The target is a Cupin 2 conserved barrel domain-containing protein from Actinomycetes.

Target sequence: MPSASRSTTPVGIDLDIVEGRYAELGDYTVAFETFKTDLDVTPYFHGLPGDVCSCKHLGYVTAGQITFRWPDHEETYVEGDAYVAGPGHSPLIAAGTSTVEFTRTADLQPVMEVIGRNIDAMAEARS

Starting minibinder sequence: NASAGLSPAEKAQAIAVAAQFSGLYFYRLRKRLEAAGLSPEEVEREMREANRFLRDDPVGFRRFVREQQ

Modelled complex:
């Protein structure tokens, strides 16, 4: 049975705002992420990706907190909370927050292709 | 640089979005470099270069990753 630990999974993404460690576990990709700064992305970017993907992220907050914002409400999850997150919302993350998230690997590959098509469609609509 | 017209806040958003969907790419990149026989030091250099690309041009990075899939 495949498994991964945060402490032994090699760093993939290593930026000033986030460190991410990633592994494939059977049909899933696991992401262990630690956010190094407060991250407050604007709601208008939430709307621009629009129909970015249909995949679900199953997550758990291992430290800190994350708030998912929609136009008419917010939901905040803290250490110990499990959550299901759809695409396209704007998270508000406190510095020091860490999470573990699972996503079906097959769903990640189409997401990148859909993002490209959505960008092209938006550009065409503006012409 | 596809990200050149972005404000600092827009660039941070673009980095966060690109990072959310690029973890699998970084995992597989490391695996490919190791399978090609690169030393641990060479692998880490390549991983740093990929991270620099994501940091500096998150929009272009997203396009690049898509083209590799």
């Amino acid at each position: 049975m495949p498994s991964a630990s945060r402490s032994t999974t090699p760093v993939g993404i290593d930026l000033d705002i986030v460190e991410g460690r990633y592994a494939e576990l059977g049909d899933y990709t696991v992401a262990f992420e630690t956010f190094k700064t407060d991250l407050d992305v604007t709601p208008y970017f939430h709307g621009l990706p629009g129909d970015v993907c249909s995949c679900k992220h199953l997550g758990y907050v291992t430290a800190g907190q994350i708030t998912f914002r929609w136009p008419d409400h917010e939901e905040t999850y803290v250490e110990g909370d499990a959550y299901v997150a759809g695409p396209g919302h704007s998270p508000l993350i406190a510095a020091g927050t860490s999470t573990v998230e699972f996503t079906r690997t097959a769903d990640l590959q189409p997401v990148m292709e859909v993002i490209g098509r959505n960008i092209d469609a938006m550009a065409e609509a503006r012409s | 640089n596809a990200s050149a017209g972005l404000s600092p806040a827009e660039k941070a958003q673009a980095i966060a979005v690109a990072a959310q969907f690029s973890g699998l790419y970084f995992y597989r990149l490391r695996k490919r470099l190791e399978a090609a026989g690169l030393s641990p030091e060479e692998v880490e250099r390549e991983m740093r270069e990929a991270n620099r690309f994501l940091r500096d041009d998150p929009v272009g990075f997203r396009r690049f990753v898509r083209e590799q899939q």

All structures and outcomes below are computed predictions, and none has been checked by experiment.

## Round 1: A14Y

The binder's A14, in helix 1, only grazes target F45. Predicted binding after A14Y is on par with that of the starting design, which remains the best design so far. The tyrosine lies against target Y44 and hydrogen bonds to it through its own backbone, for no evident gain.

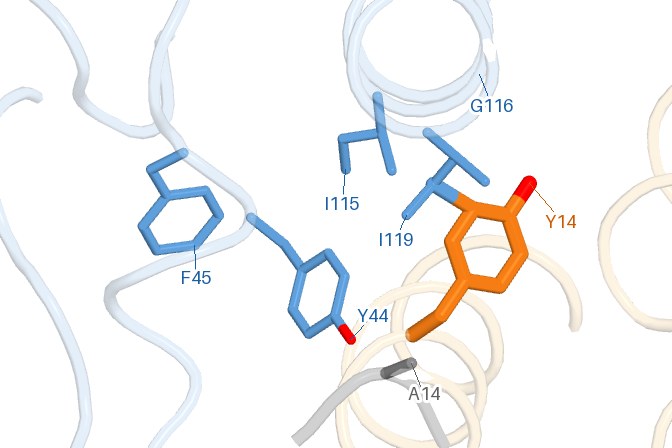
A14Y, with the old side chain gray, the new one orange, and target Y44, F45, I115, G116 and I119 blue. Only one of the repeated predictions is pictured each time, with dashes for its possible hydrogen bonds; the text counts only contacts that most of the models share.

## Round 2: N51Y/L54F

In binder helix 2, N51 hydrogen bonds to the backbone of target G12 and D14 and rests along I13 to L15, while binder L54 contacts target I13 and L15. Carrying N51Y/L54F, the binder forms a far weaker predicted interaction than the best design so far. Y51 keeps the bond to target D14 but loses the one to G12, F54 retains the leucine's partners, and the binder shifts position. The rings may be too bulky here, though their effects cannot be separated.

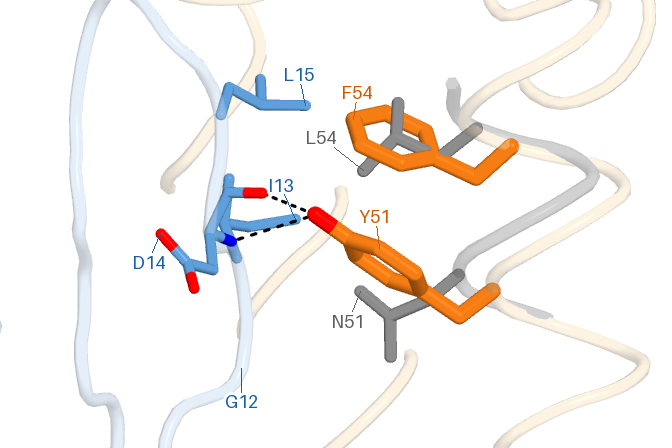
N51Y/L54F beside target G12 to L15, with the old binder laid onto the new pose.

## Round 3: L24G/Y27D

In binder helix 1, L24 touches target E24, T105 and L108, and binder Y27 lies across target Y22, A23 and E24. With L24G/Y27D, the binder is predicted to bind more loosely than the best design so far. The glycine just brushes target Y22, which is also the aspartate's only remaining partner. Lost nonpolar surface is a likely cause, and either edit could contribute.

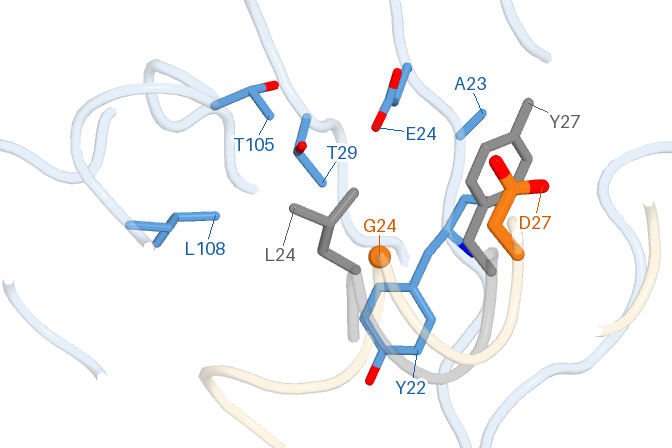
L24G/Y27D with target Y22, A23, E24, T105 and L108.

## Round 4: L24M

This edit changes only binder L24, the neighbor of target E24, T105 and L108. Computed binding after L24M is level with that of the best design so far. Methionine keeps target E24 and reaches T29, while binder F21 picks up target L108. A flexible nonpolar side chain appears to be an adequate substitute.

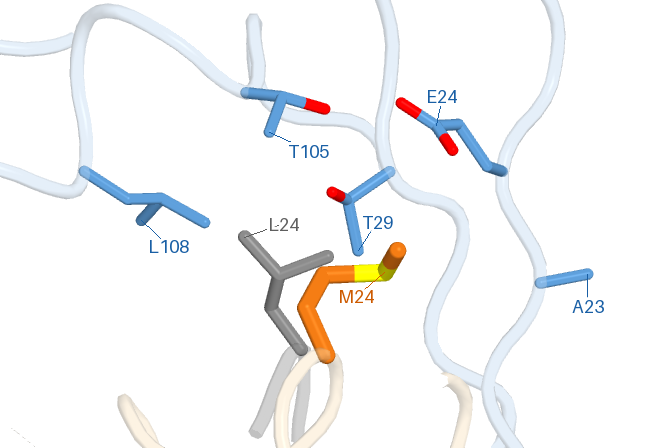
L24M with target E24, T29, T105 and L108.

## Round 5: N51H

Binder N51 bridges the backbone of target G12 and D14. With N51H, the modelled interaction is weaker than that of the best design so far. Histidine keeps the hydrogen bond to target G12 but gives up the bond to D14 and the contact with L15. Its ring probably cannot match the geometry of the asparagine amide.

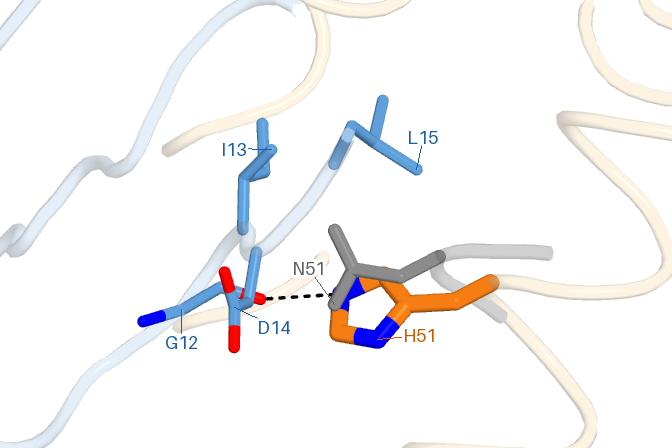
N51H beside target G12, I13, D14 and L15.

## Round 6: L54K

Binder L54 sits against target I13 and L15. The L54K variant is expected to hold the target more loosely than the best design so far. Lysine touches only target L15, and a salt bridge appearing between binder R66 and target D120 does not compensate. A charged side chain seems poorly suited to this nonpolar patch.

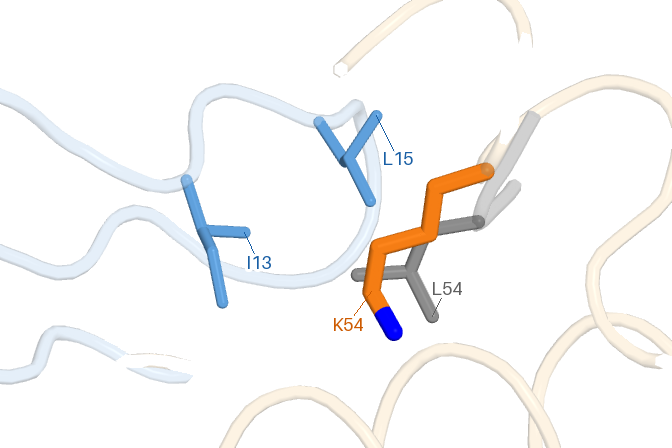
L54K with target I13 and L15.

## Round 7: R28K

R28, in binder helix 1, forms a salt bridge with target E24. Predicted binding after R28K is about equal to that of the best design so far. Lysine hardly reaches target E24, while binder R66 pairs with target D120. The original bridge may contribute little, or the new one may offset its loss.

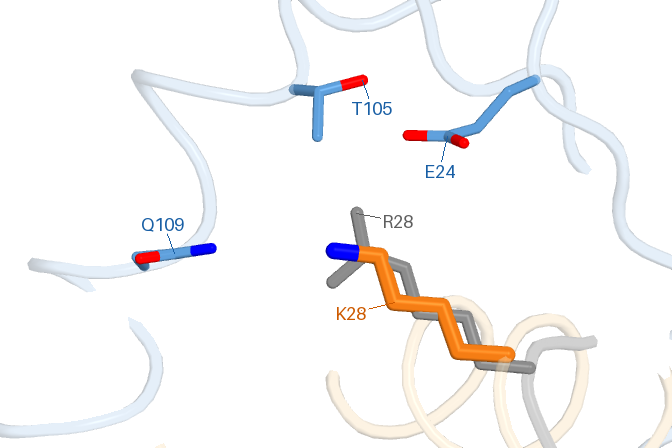
R28K with target E24, T105 and Q109.

## Round 8: Y27M/N51R

Binder Y27 covers target Y22 to E24, and binder N51 bonds to the backbone of target G12 and D14. Carrying Y27M/N51R, the binder makes a much weaker computed interaction than the best design so far. Methionine keeps the tyrosine's partners, but arginine bonds to the backbone of target V11 and G12 and leaves I13 and L15. This suggests that arginine is too long for the site, although the pair does not isolate it.

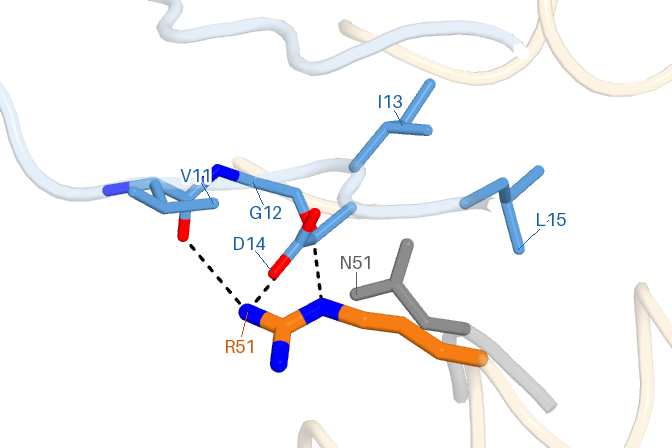
N51R beside target V11 to L15.

## Round 9: E10D

E10, early in binder helix 1, makes only glancing contact with target Y44. With E10D, the binder is predicted to bind much like the best design so far. Aspartate forms a salt bridge with target R126. Such pairs often add little at an interface edge, where water competes for both charges.

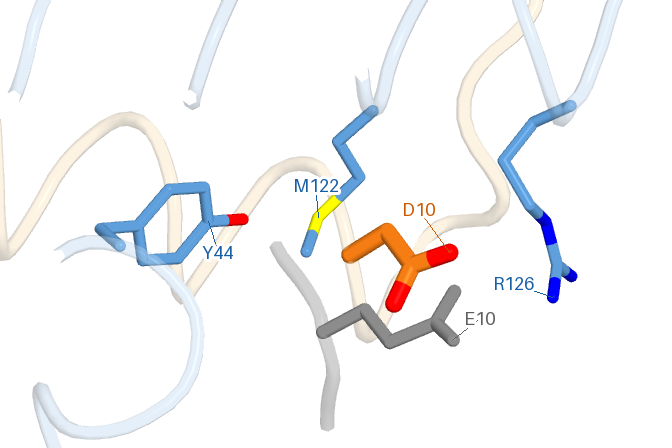
E10D with target Y44, M122 and R126.

## Round 10: N51S

This edit shortens binder N51, which hydrogen bonds to target G12 and D14. Modelled binding after N51S is far worse than that of the best design so far. Serine makes neither bond and scarcely meets target G12 to L15. Polarity alone is apparently not enough without the reach and shape of the amide.

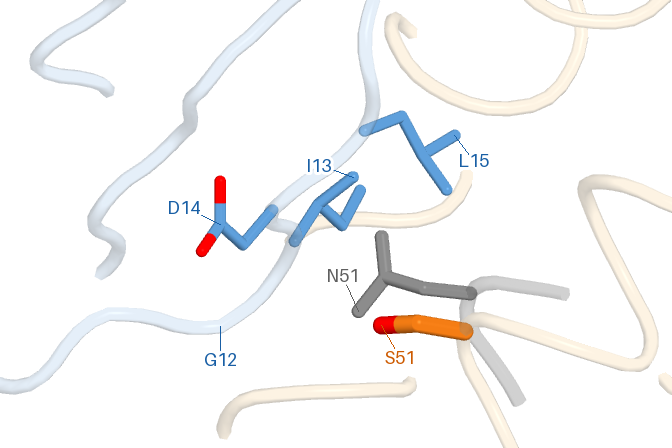
N51S beside target G12, I13, D14 and L15.

## Round 11: L24K/F26E

Binder L24 contacts target E24, T105 and L108, while F26, also in binder helix 1, rests on target G12 and I13. With L24K/F26E, the predicted interaction is far weaker than that of the best design so far. The binder cannot be placed reliably, so its new contacts are unknown. Burying charges in place of nonpolar groups is a plausible cost at either position.

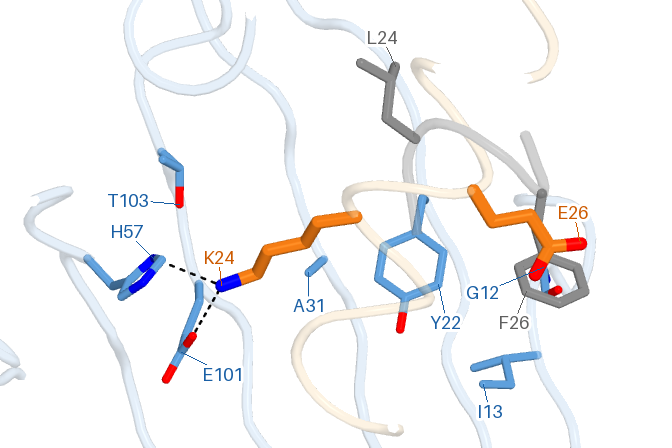
L24K/F26E with target residues including G12, I13, Y22 and E101.

## Round 12: F21I

F21, in binder helix 1, nestles against target V52, C53, V111 and I115. The F21I variant is expected to bind about as tightly as the best design so far. Yet isoleucine finds no consistent partner on the target. The contacts do not explain why the ring can be spared.

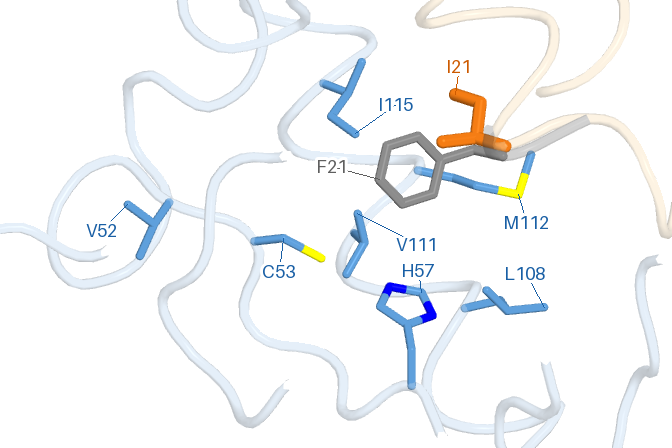
F21I with target residues including V52, C53, V111 and I115.

## Round 13: E10Y/F26D

Binder E10 skims target Y44, and binder F26 covers target G12 and I13. Predicted binding after E10Y/F26D is much worse than that of the best design so far. No dependable bound arrangement emerges. As in round 11, an acid replaces binder F26, which hints that the ring matters, though neither round tests it alone.

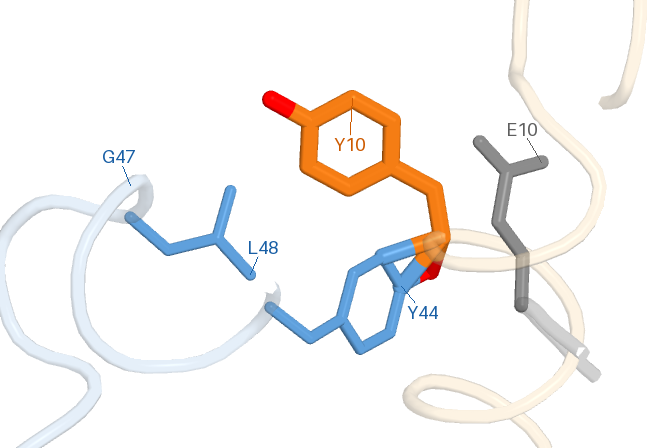
E10Y with target Y44, G47 and L48.

## Round 14: A14I

The best design so far is still the starting one, whose A14 only grazes target F45. Carrying A14I, the binder forms a stronger predicted interaction, and the edit is carried forward. Isoleucine meets target I119 and M122, and binder L6 gains contact with target R126. The branched nonpolar side chain probably fits this face of the target helix better than tyrosine, which settles against target Y44 instead.

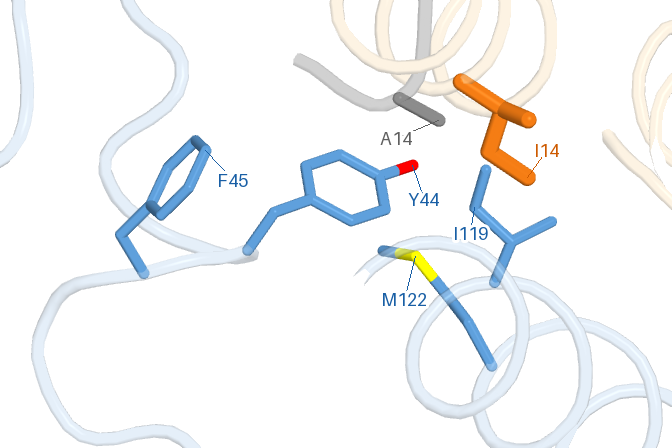
A14I with target Y44, F45, I119 and M122.

## Round 15: Y27F

Binder Y27 lies across target Y22, A23 and E24. With Y27F added, the binder is predicted to bind about as well as the best design so far, which stays unchanged. Phenylalanine keeps the same partners, suggesting that the hydroxyl is dispensable.

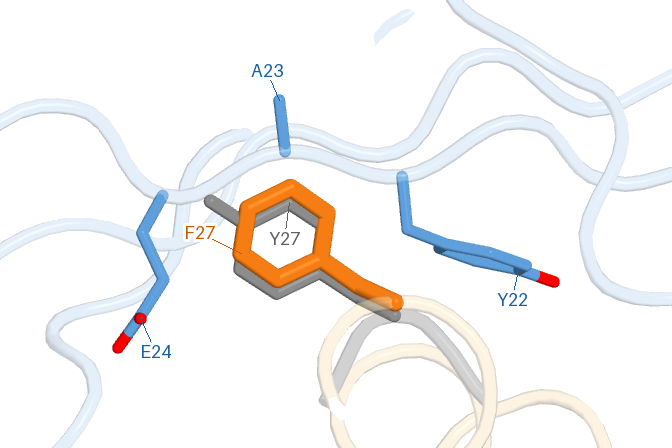
Y27F with target Y22, A23 and E24.

## Round 16: I14D/S22V

Binder I14 contacts target I119 and M122, while S22, in the same binder helix, lightly touches target I13. Computed binding after I14D/S22V is far worse than that of the best design so far. The binder's placement is too uncertain to assign contacts. An acid facing a nonpolar patch is a likely problem, but the valine may also contribute.

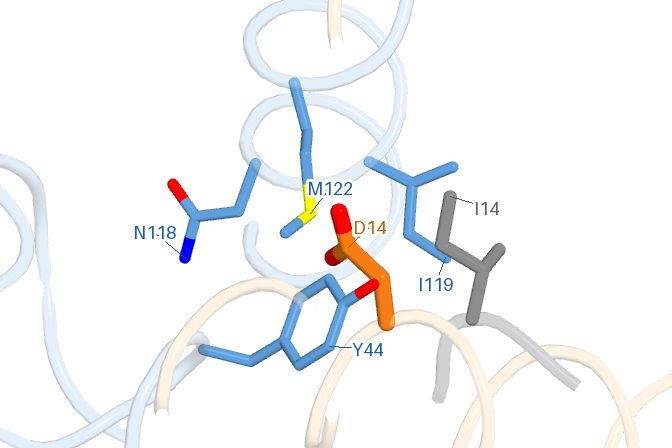
I14D near target Y44, N118, I119 and M122, with the variant laid onto the earlier design's pose.

## Round 17: Y27F/R62L

Binder Y27 covers target Y22 to E24. R62, in binder helix 3, touches target G116, hydrogen bonds to its backbone and forms a salt bridge with target D120. With Y27F/R62L, the modelled interaction is stronger than that of the best design so far, and both edits are kept.

F27 retains the tyrosine's contacts, and L62 only brushes target I119. Elsewhere, binder L6, R55 and R66 gain contact with target M122, L15 and M112, respectively. Since Y27F alone is neutral, the gain probably depends on R62L, perhaps through a small resettling of the binder; the leucine's own contacts do not explain it.

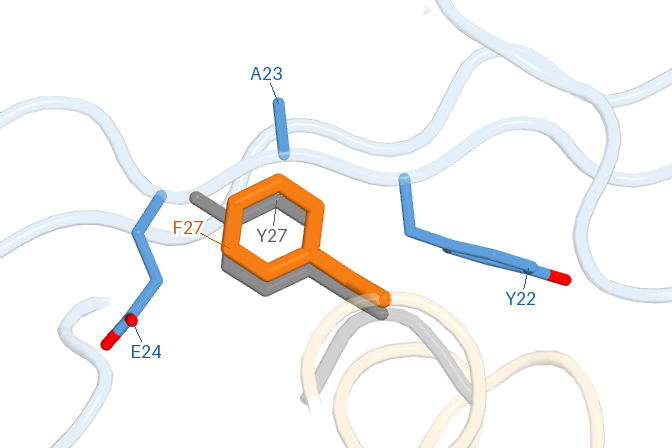
Y27F beside target Y22, A23 and E24.

## Round 18: S22F

Binder S22 now makes faint contact with target M112. The S22F variant is predicted to bind more tightly than the best design so far, and the edit is kept. The ring only skims target I13, but binder Q20 now touches target A31 and hydrogen bonds to target E101 and T103, while binder F21 leaves target V111 and I115. The benefit may be indirect, with the larger side chain adjusting how helix 1 sits.

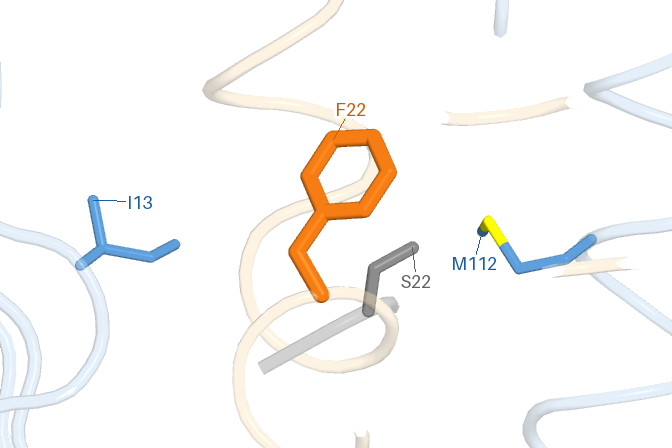
S22F with target I13 and M112.

## Round 19: F26R

Binder F26 rests on target G12 and I13. Predicted binding after F26R is far worse than that of the best design so far. Arginine trades the ring's packing for a hydrogen bond to the backbone of target G12, while binder R30 and N51 lose their bonds to target V11 and G12, respectively. The ring likely both covers this segment and supports the hydrogen bonds around it.

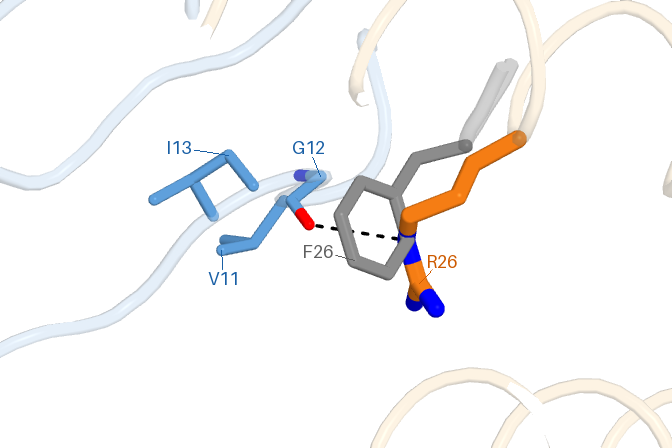
F26R with target V11, G12 and I13.

## What this target wants from a binder

The best design overall carries A14I/S22F/Y27F/R62L and is predicted to bind far better than the starting design.

Final sequence: NASAGLSPAEKAQIIAVAAQFFGLYFFRLRKRLEAAGLSPEEVEREMREANRFLRDDPVGFLRFVREQQ

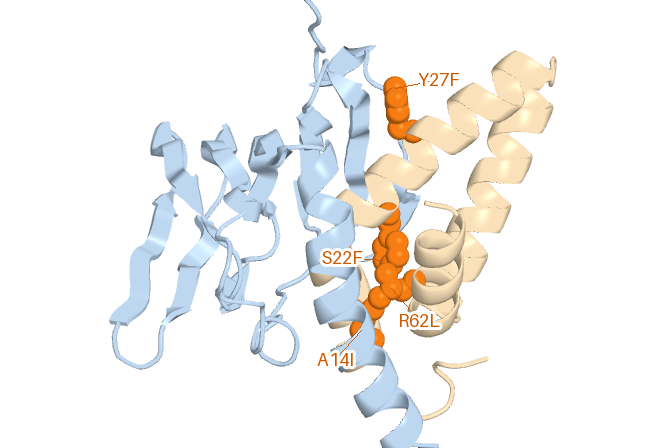
The whole final complex, with the target pale blue, the binder pale orange and the side chains that differ from the start as orange spheres.

The predictions are most demanding along target P10 to L15. They favor asparagine at binder position 51, where it bonds to the backbone of target G12 and D14, together with nonpolar cover from binder F26 and L54. Histidine or serine at 51, arginine at 26 and lysine at 54 each weaken predicted binding on their own.

Along binder helix 1, the predictions favor isoleucine at 14, which in the final complex meets target Y44 and I119. Leucine or methionine serves at binder position 24, and either tyrosine or phenylalanine at 27 covers target Y22 to E24. Phenylalanine at binder position 22 is favored, as is leucine at 62 in helix 3 when paired with F27, though both seem to act indirectly. The binder edits E10D, F21I and R28K make little predicted difference in the starting design.

Overall, the predictions favor keeping the binder's hydrogen bonds to the target backbone, with well-fitted nonpolar side chains nearby. They argue against replacing those side chains with charges, changing the shape of binder N51, or counting on an added salt bridge to strengthen binding.